Engineer: A tryptophan sits on a strand at this site, with aliphatic side chains around it and an acidic, proline-rich loop nearby. The target is a DUF6881 domain-containing protein from Pseudoduganella, and the binder is a nanobody, numbered sequentially along its chain.

Target: MIYVDVLWLHTDDALPVRIVSELDAQRYEVRKLEFFRTRGVGFAESDFAFGSTELDPAPVPELPQINADTRRHGAEISAQEFEALWRQYASA

Starting nanobody: EVQLVESGGGLVQAGGSLRLSCVASGITLGRYSAAWYRQPPGNERDWVATISLIYTDYADSVKGRFTVSRDNAKNTLYLQMNSLEPEDTATYYCWDYRNKIWGQGTLVTVSS

Predicted complex (target, then binder):
Amino acid sequence: MIYVDVLWLHTDDALPVRIVSELDAQRYEVRKLEFFRTRGVGFAESDFAFGSTELDPAPVPELPQINADTRRHGAEISAQEFEALWRQYASA
Amino acid sequence: EVQLVESGGGLVQAGGSLRLSCVASGITLGRYSAAWYRQPPGNERDWVATISLIYTDYADSVKGRFTVSRDNAKNTLYLQMNSLEPEDTATYYCWDYRNKIWGQGTLVTVSS
Repeated sequence: MIYVDVLWLHTDDALPVRIVSELDAQRYEVRKLEFFRTRGVGFAESDFAFGSTELDPAPVPELPQINADTRRHGAEISAQEFEALWRQYASA
Repeated sequence: EVQLVESGGGLVQAGGSLRLSCVASGITLGRYSAAWYRQPPGNERDWVATISLIYTDYADSVKGRFTVSRDNAKNTLYLQMNSLEPEDTATYYCWDYRNKIWGQGTLVTVSS
């Protein structure tokens, strides 16, 4: 599993400002958290979606491509860091 | 009903520009990945460009000449095609990854 944390600089309150993703080996989304400026946190997994957040069936680009746009700051994170965020925000 | 309708194709001279549109109804494009594909005469459909919530990606053959974008207010996907070459002649299709649907296509013909 690959874990990616992307900060996204923009002014649209309808779009997330941070996206934290669990990806499979082929870089397809398995679980995702979306953080909004003025709203709660959306989350999604295989057969479940909460809020407006859903898994995107297109693969996520590699970090160099994500970071090519200065409005995006992506980093790889650990499985432990992802699970902590998931436990905190994706409560059923 | 879910539909994708492409428009903006036509005949253009080499070196020219065209802007294609893909209007979606029954779905909202702004949250999910969509793509442009093209099918040259007598050939298979080739990937051209993808736009997701926060990323864009392009086939090597069109990088620097084509730009994919969208207008969420109009629920419309765009393909700006510059410096067109005869090899760009094809029917261009919009693709929605989530619903796995194609548009009907718009023909682009680039004359030398």

How do they meet?

Analyst: Every structure and binding outcome here is computed, not measured. The nanobody's CDR2 lays L53 and I54 against that tryptophan, target W8, and Y55 against target V60, P61 and I66. From CDR1, R31 forms a salt bridge with target E34, while Y32 and S33 hydrogen-bond to target E54 and D56 respectively. From CDR3, Y97 rests on target P57 and A58, and R98 pairs with target E54. Each mutant is compared with the parent sequence, the best design so far.

Engineer: Would R31->Y/Y97->N disrupt binding to the target?

Analyst: Yes, binding is predicted to suffer. Tyrosine cannot replace R31's salt bridge to target E34, and asparagine offers target P57 and A58 less surface than the Y97 ring. The mutant has no reliable placement, and either loss could be responsible.

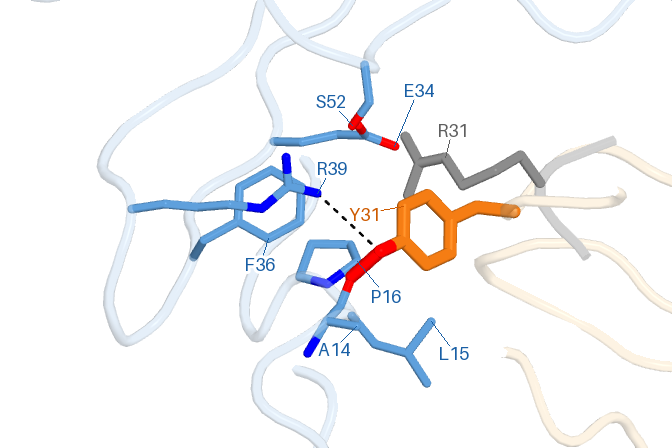
R31->Y near target E34 and S52, with the old side chain gray, the new one orange and target residues blue. The close-ups each come from a single predicted structure, whose polar contacts are dashed; the discussion ignores those that don't recur across predictions.

Engineer: What is the expected outcome of Y32->H/I54->D relative to the parent sequence?

Analyst: Likely impaired, with no dependable pose. Binder I54 lies against target W8, I19 and R72, a largely nonpolar spot where burying aspartate is probably costly. Histidine may also alter Y32's hydrogen bond to target E54.

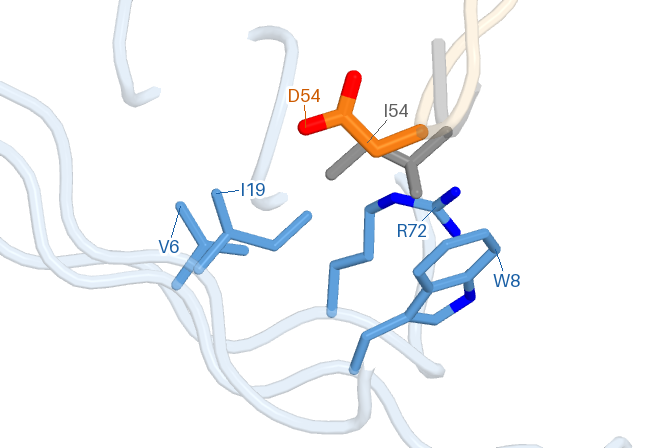
I54->D beside target W8, I19 and R72.

Engineer: Describe how the L53->V/I54->D mutant binds.

Analyst: More weakly, by prediction, and its position is uncertain. Valine shortens the side chain that reaches target W8 and P16, while aspartate again puts charge in place of I54. That makes aspartate a suspect, though it is never tested alone.

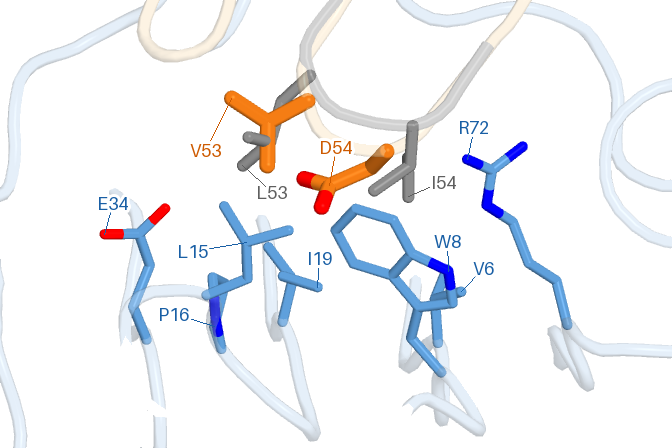
L53->V/I54->D among target W8, P16, I19 and R72.

Engineer: How does L53->F/Y55->N fare?

Analyst: It is predicted to fare worse. Phenylalanine keeps binder position 53 nonpolar, but asparagine removes the ring that covers target V60, P61 and I66. Without a trustworthy pose, the effects cannot be separated.

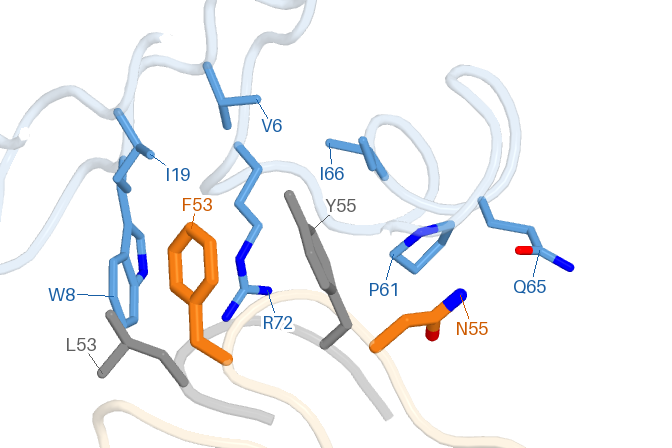
L53->F/Y55->N near target W8, P61 and I66.

Engineer: What is the expected affinity change for S33->R/D57->S?

Analyst: A decrease, with no well-defined complex. Binder S33 hydrogen-bonds to target D56 through both backbone and side chain, and arginine may be too long for that spot despite its complementary charge. Binder D57 only grazes target Q65, so it has little direct contact to lose.

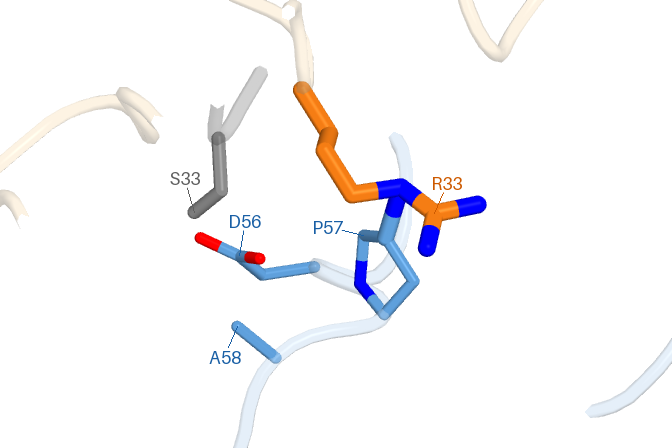
S33->R beside target D56, P57 and A58.

Engineer: Would L53->Y/I54->Y disrupt binding?

Analyst: No, predicted binding improves greatly, and this becomes the parent sequence. Binder Y53 keeps the leucine's contacts with target W8 and P16 and adds L15 and I19. Binder Y54 leaves W8 and spreads across target V6, I19, V60, P61 and I66, hydrogen-bonding to S21 and E29 and keeping its backbone bond to R72.

Tyrosine seems to suit a nonpolar patch with a polar rim, offering a ring for one and a hydroxyl for the other, though the two substitutions share the credit. Elsewhere, binder Y32 takes over target E34 from R31, and binder Y55 gives up target V60 and I66.

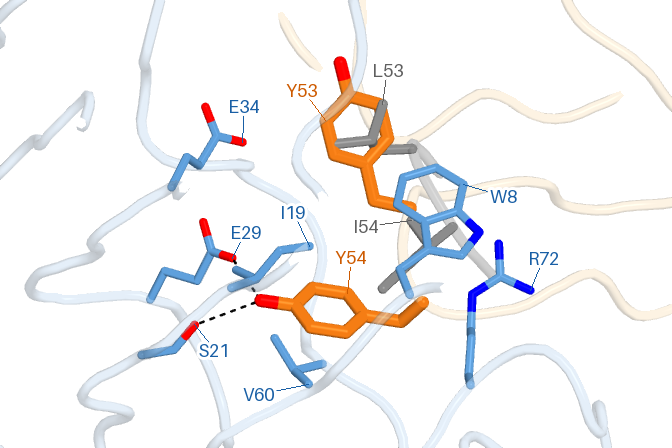
L53->Y/I54->Y among target W8, I19, S21, E29 and V60.

Engineer: Give the expected outcome of R31->Q/Y55->D against that parent sequence.

Analyst: Likely much impaired, without a credible pose. Binder R31 now contacts target S52, and Y55 rests on target P61 and Q65. The mutant shortens both and makes the binder more negative, which probably suits this acidic site poorly.

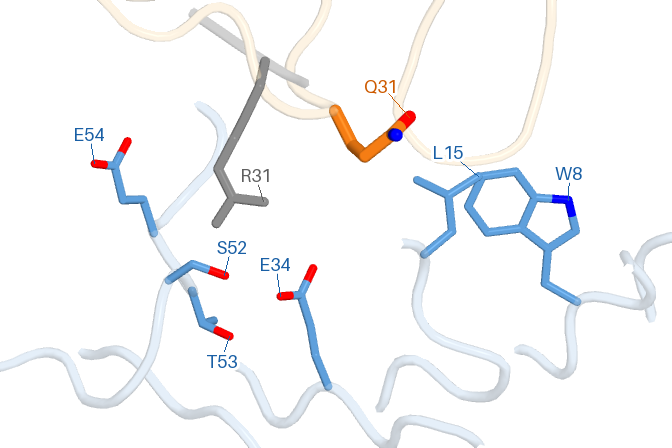
R31->Q overlaid on the parent pose, near target E34, S52 and E54.

Engineer: How does the S33->Y/R98->N mutant bind by comparison?

Analyst: Far more weakly in the prediction, which finds no clear placement. A bulky ring replaces the serine bonded to target D56, and asparagine cannot maintain R98's salt bridge to target E54. Both grips on the acidic loop are probably disturbed.

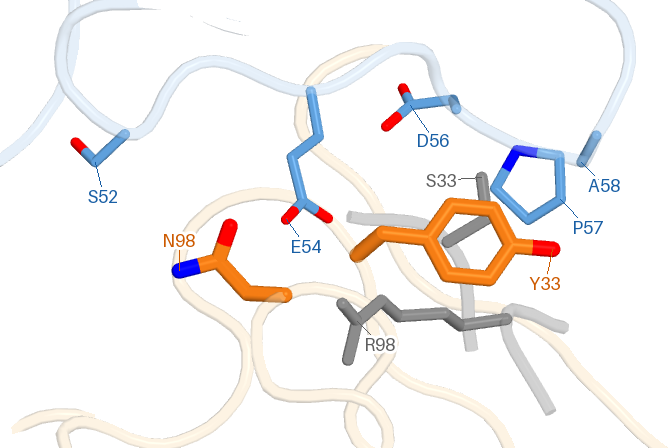
S33->Y/R98->N near target E54, D56 and P57.

Engineer: Briefly, how does Y54->W/R98->N fare?

Analyst: Much worse, as modelled. Binder W54 retains the tyrosine's nonpolar contacts but loses the hydrogen bonds to target S21, E29 and R72. Binder N98 reaches target P57 and the L55 backbone, but the salt bridge to E54 is gone. Ring bulk apparently cannot make up for these combined polar losses.

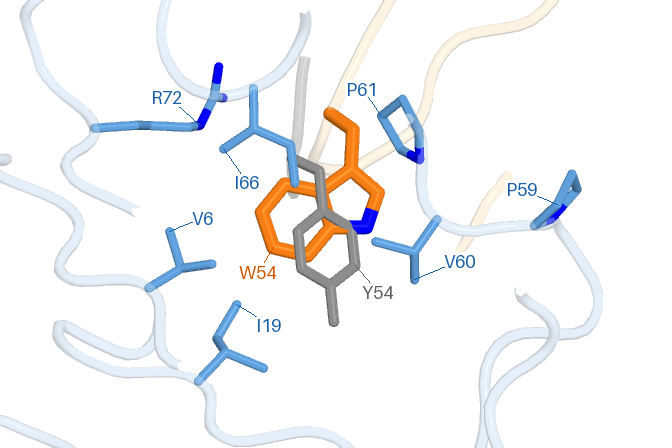
Y54->W among target V6, I19, V60, P61 and I66.

Engineer: What affinity change is expected for Y53->L/Y54->L?

Analyst: A large decrease. Binder L53 still meets target W8, P16 and I19 but loses L15 and the backbone bond to R72. Binder L54 no longer reaches target V60, P61 or I66 and has no hydroxyl for S21 and E29. Hydrophobicity alone seems insufficient here.

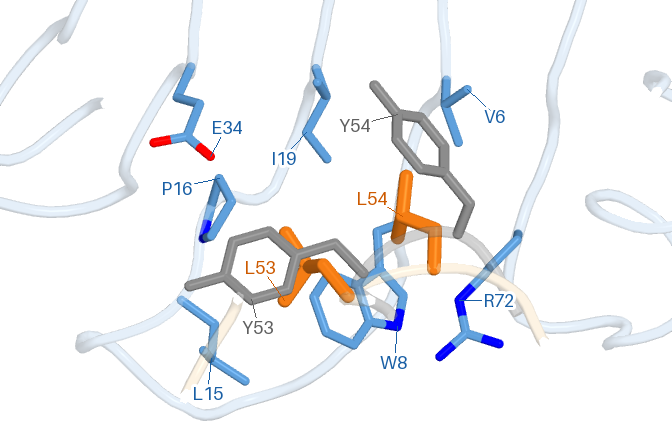
Y53->L/Y54->L beside target V6, W8, P16 and I19.

Engineer: Would Y32->L/Y55->R disrupt binding?

Analyst: Yes, severely, according to the prediction, and the pose is unresolved. Binder Y32 lies against target E34, E54 and D56, hydrogen-bonding to E34 and the E54 backbone, and leucine has no polar group to offer them. Arginine also replaces the Y55 ring on target P61, so either could matter.

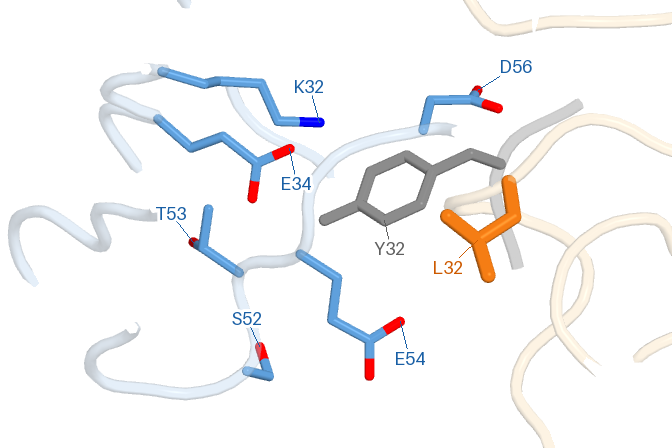
Y32->L near target E34, E54 and D56.

Engineer: What outcome is expected from D57->F/Y97->F?

Analyst: Likely improved, and this becomes the parent sequence. Binder F57 trades a hydrogen bond to target Q65 for contact with P61. Binder F97 covers target P57, A58 and P59, where the tyrosine had been touching only A58. Aromatic rings often sit well on prolines, which may explain the gain.

The pose also shifts. Binder Y53 now runs along target residues 54 to 57, hydrogen-bonding to E54, L55 and D56. Binder Y54 sits on target W8, P16 and I19, with hydrogen bonds to K32 and E34. Binder R31 regains its salt bridge to target E34 as Y32 loses its bond there, though R31 is now near the like-charged target K32. With so much moving, neither substitution can claim the gain alone.

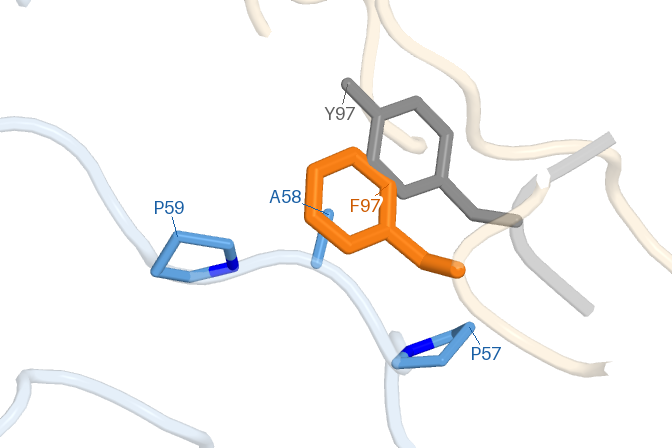
Y97->F against target P57, A58 and P59.

Engineer: Describe how S33->A/Y54->I binds compared with that parent sequence.

Analyst: It is predicted to bind far more weakly. Binder A33 still touches target P57 but loses the hydrogen bond to D56. Binder I54 stays on target W8, P16 and I19 but cannot bond to K32 or E34, and Y53 loses its hold on target E54. The two missing hydroxyls are a plausible cause.

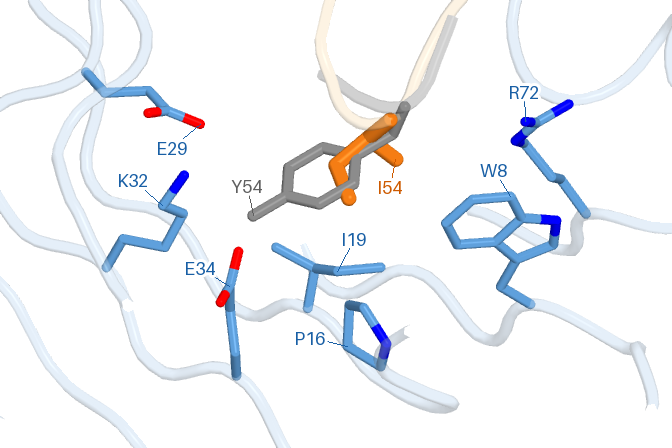
Y54->I among target W8, P16, I19, K32 and E34.

Engineer: In short, how does R31->Y/T50->L fare?

Analyst: Much worse in the prediction, with no convincing pose. Tyrosine removes the repulsion between binder R31 and target K32, but also the salt bridge to E34. Binder T50 only brushes target A58, so its contacts say little about the leucine's effect.

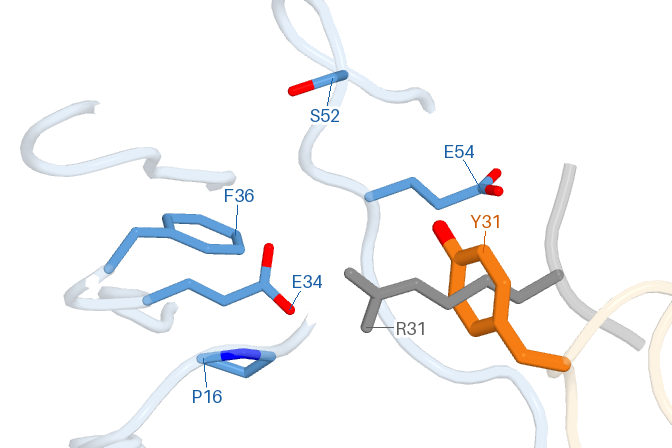
R31->Y overlaid on the parent pose, near target E34, S52 and E54.

Engineer: What is the expected affinity change for Y53->D/Y54->S?

Analyst: A steep decrease, and the mutant cannot be placed reliably. Aspartate brings negative charge to where binder Y53 lies along target E54 and D56. Serine keeps a hydroxyl at binder position 54, but is probably too short to cover target W8 or reach K32 and E34.

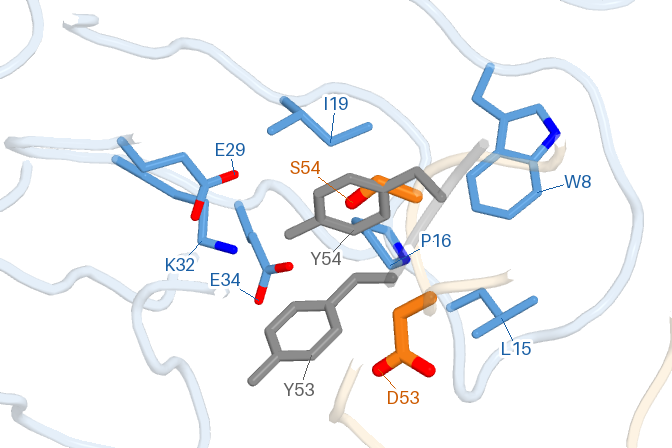
Y53->D/Y54->S near target W8, I19, K32 and E34.

Engineer: Would S33->I/R98->N disrupt binding?

Analyst: Yes, the predicted loss is large. Binder I33 touches target P57 and A58 but gives up the hydrogen bond to D56, while N98 makes no lasting contact in place of the salt bridge to target E54. Binder S52 picks up a bond to target D56, apparently without compensating.

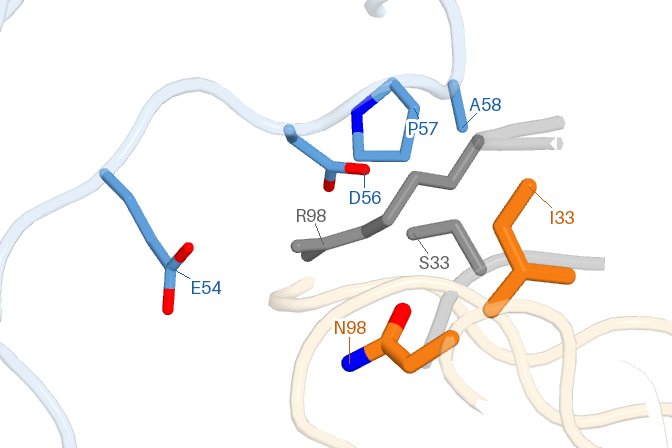
S33->I/R98->N beside target E54, D56, P57 and A58.

Engineer: Give the expected outcome of Y53->L/Y54->I.

Analyst: Likely much impaired. Restoring the starting residues shifts the pose, returning binder L53 to target W8 and P16, and I54 to target W8, I19 and R72. The tyrosines' hydrogen bonds to the acidic loop and to target K32 and E34 disappear. The tyrosine pair therefore seems to matter even with F57 and F97 present.

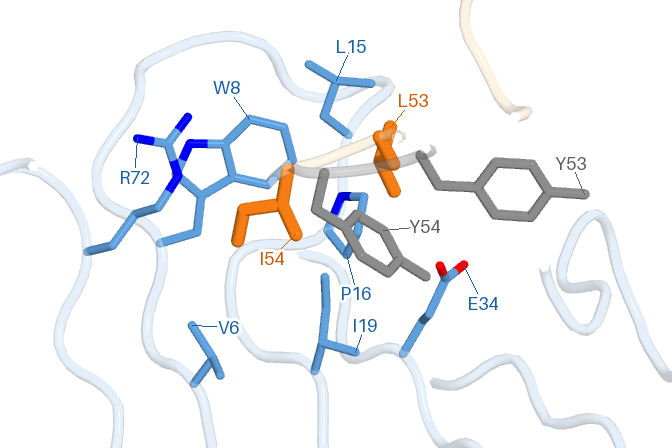
Y53->L/Y54->I among target W8, P16, I19 and R72.

Engineer: How does the R31->E/F97->M mutant bind?

Analyst: Far more weakly, by prediction, with its orientation left uncertain. Glutamate replaces binder R31's attraction to target E34 with likely repulsion. Methionine stays nonpolar but lacks the flat ring that F97 lays on target P57, A58 and P59. Either may contribute.

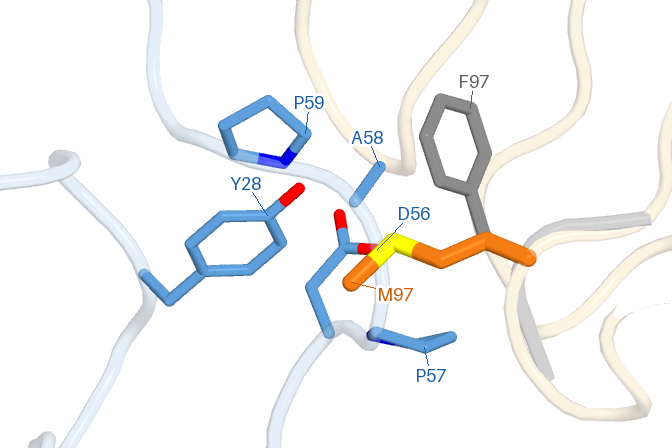
F97->M overlaid on the parent pose, beside target P57, A58 and P59.

Engineer: Which design is best overall?

Analyst: The one carrying L53->Y/I54->Y/D57->F/Y97->F. It is predicted to bind far better than the starting nanobody, although its modelled interface is only moderately confident.

Final nanobody: EVQLVESGGGLVQAGGSLRLSCVASGITLGRYSAAWYRQPPGNERDWVATISYYYTFYADSVKGRFTVSRDNAKNTLYLQMNSLEPEDTATYYCWDFRNKIWGQGTLVTVSS

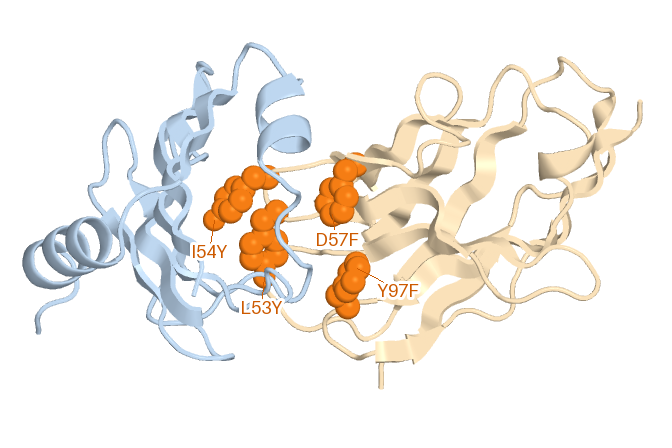
The final complex, with the target pale blue, the binder pale orange and the side chains that differ from the start as orange spheres.

Engineer: What does this target want from a binder?

Analyst: The predictions favor tyrosines at binder positions 53 and 54, combining broad packing with hydrogen bonds. In the final pose, Y53 follows the target's acidic loop, and Y54 covers target W8, P16 and I19 while bonding to K32 and E34. They also favor aromatic rings on the target's prolines, with binder Y55 and F57 at target P61, and F97 across target P57 to P59.

Around those rings, they favor keeping arginines at binder positions 31 and 98 for target E34 and E54, and a small serine at 33 for target D56. They disfavor trading the tyrosine pair for aliphatic or small residues, adding negative charge at binder positions 31 or 53 to 55, and crowding position 33. Every substitution comes paired with another, so these single-position preferences remain inferences.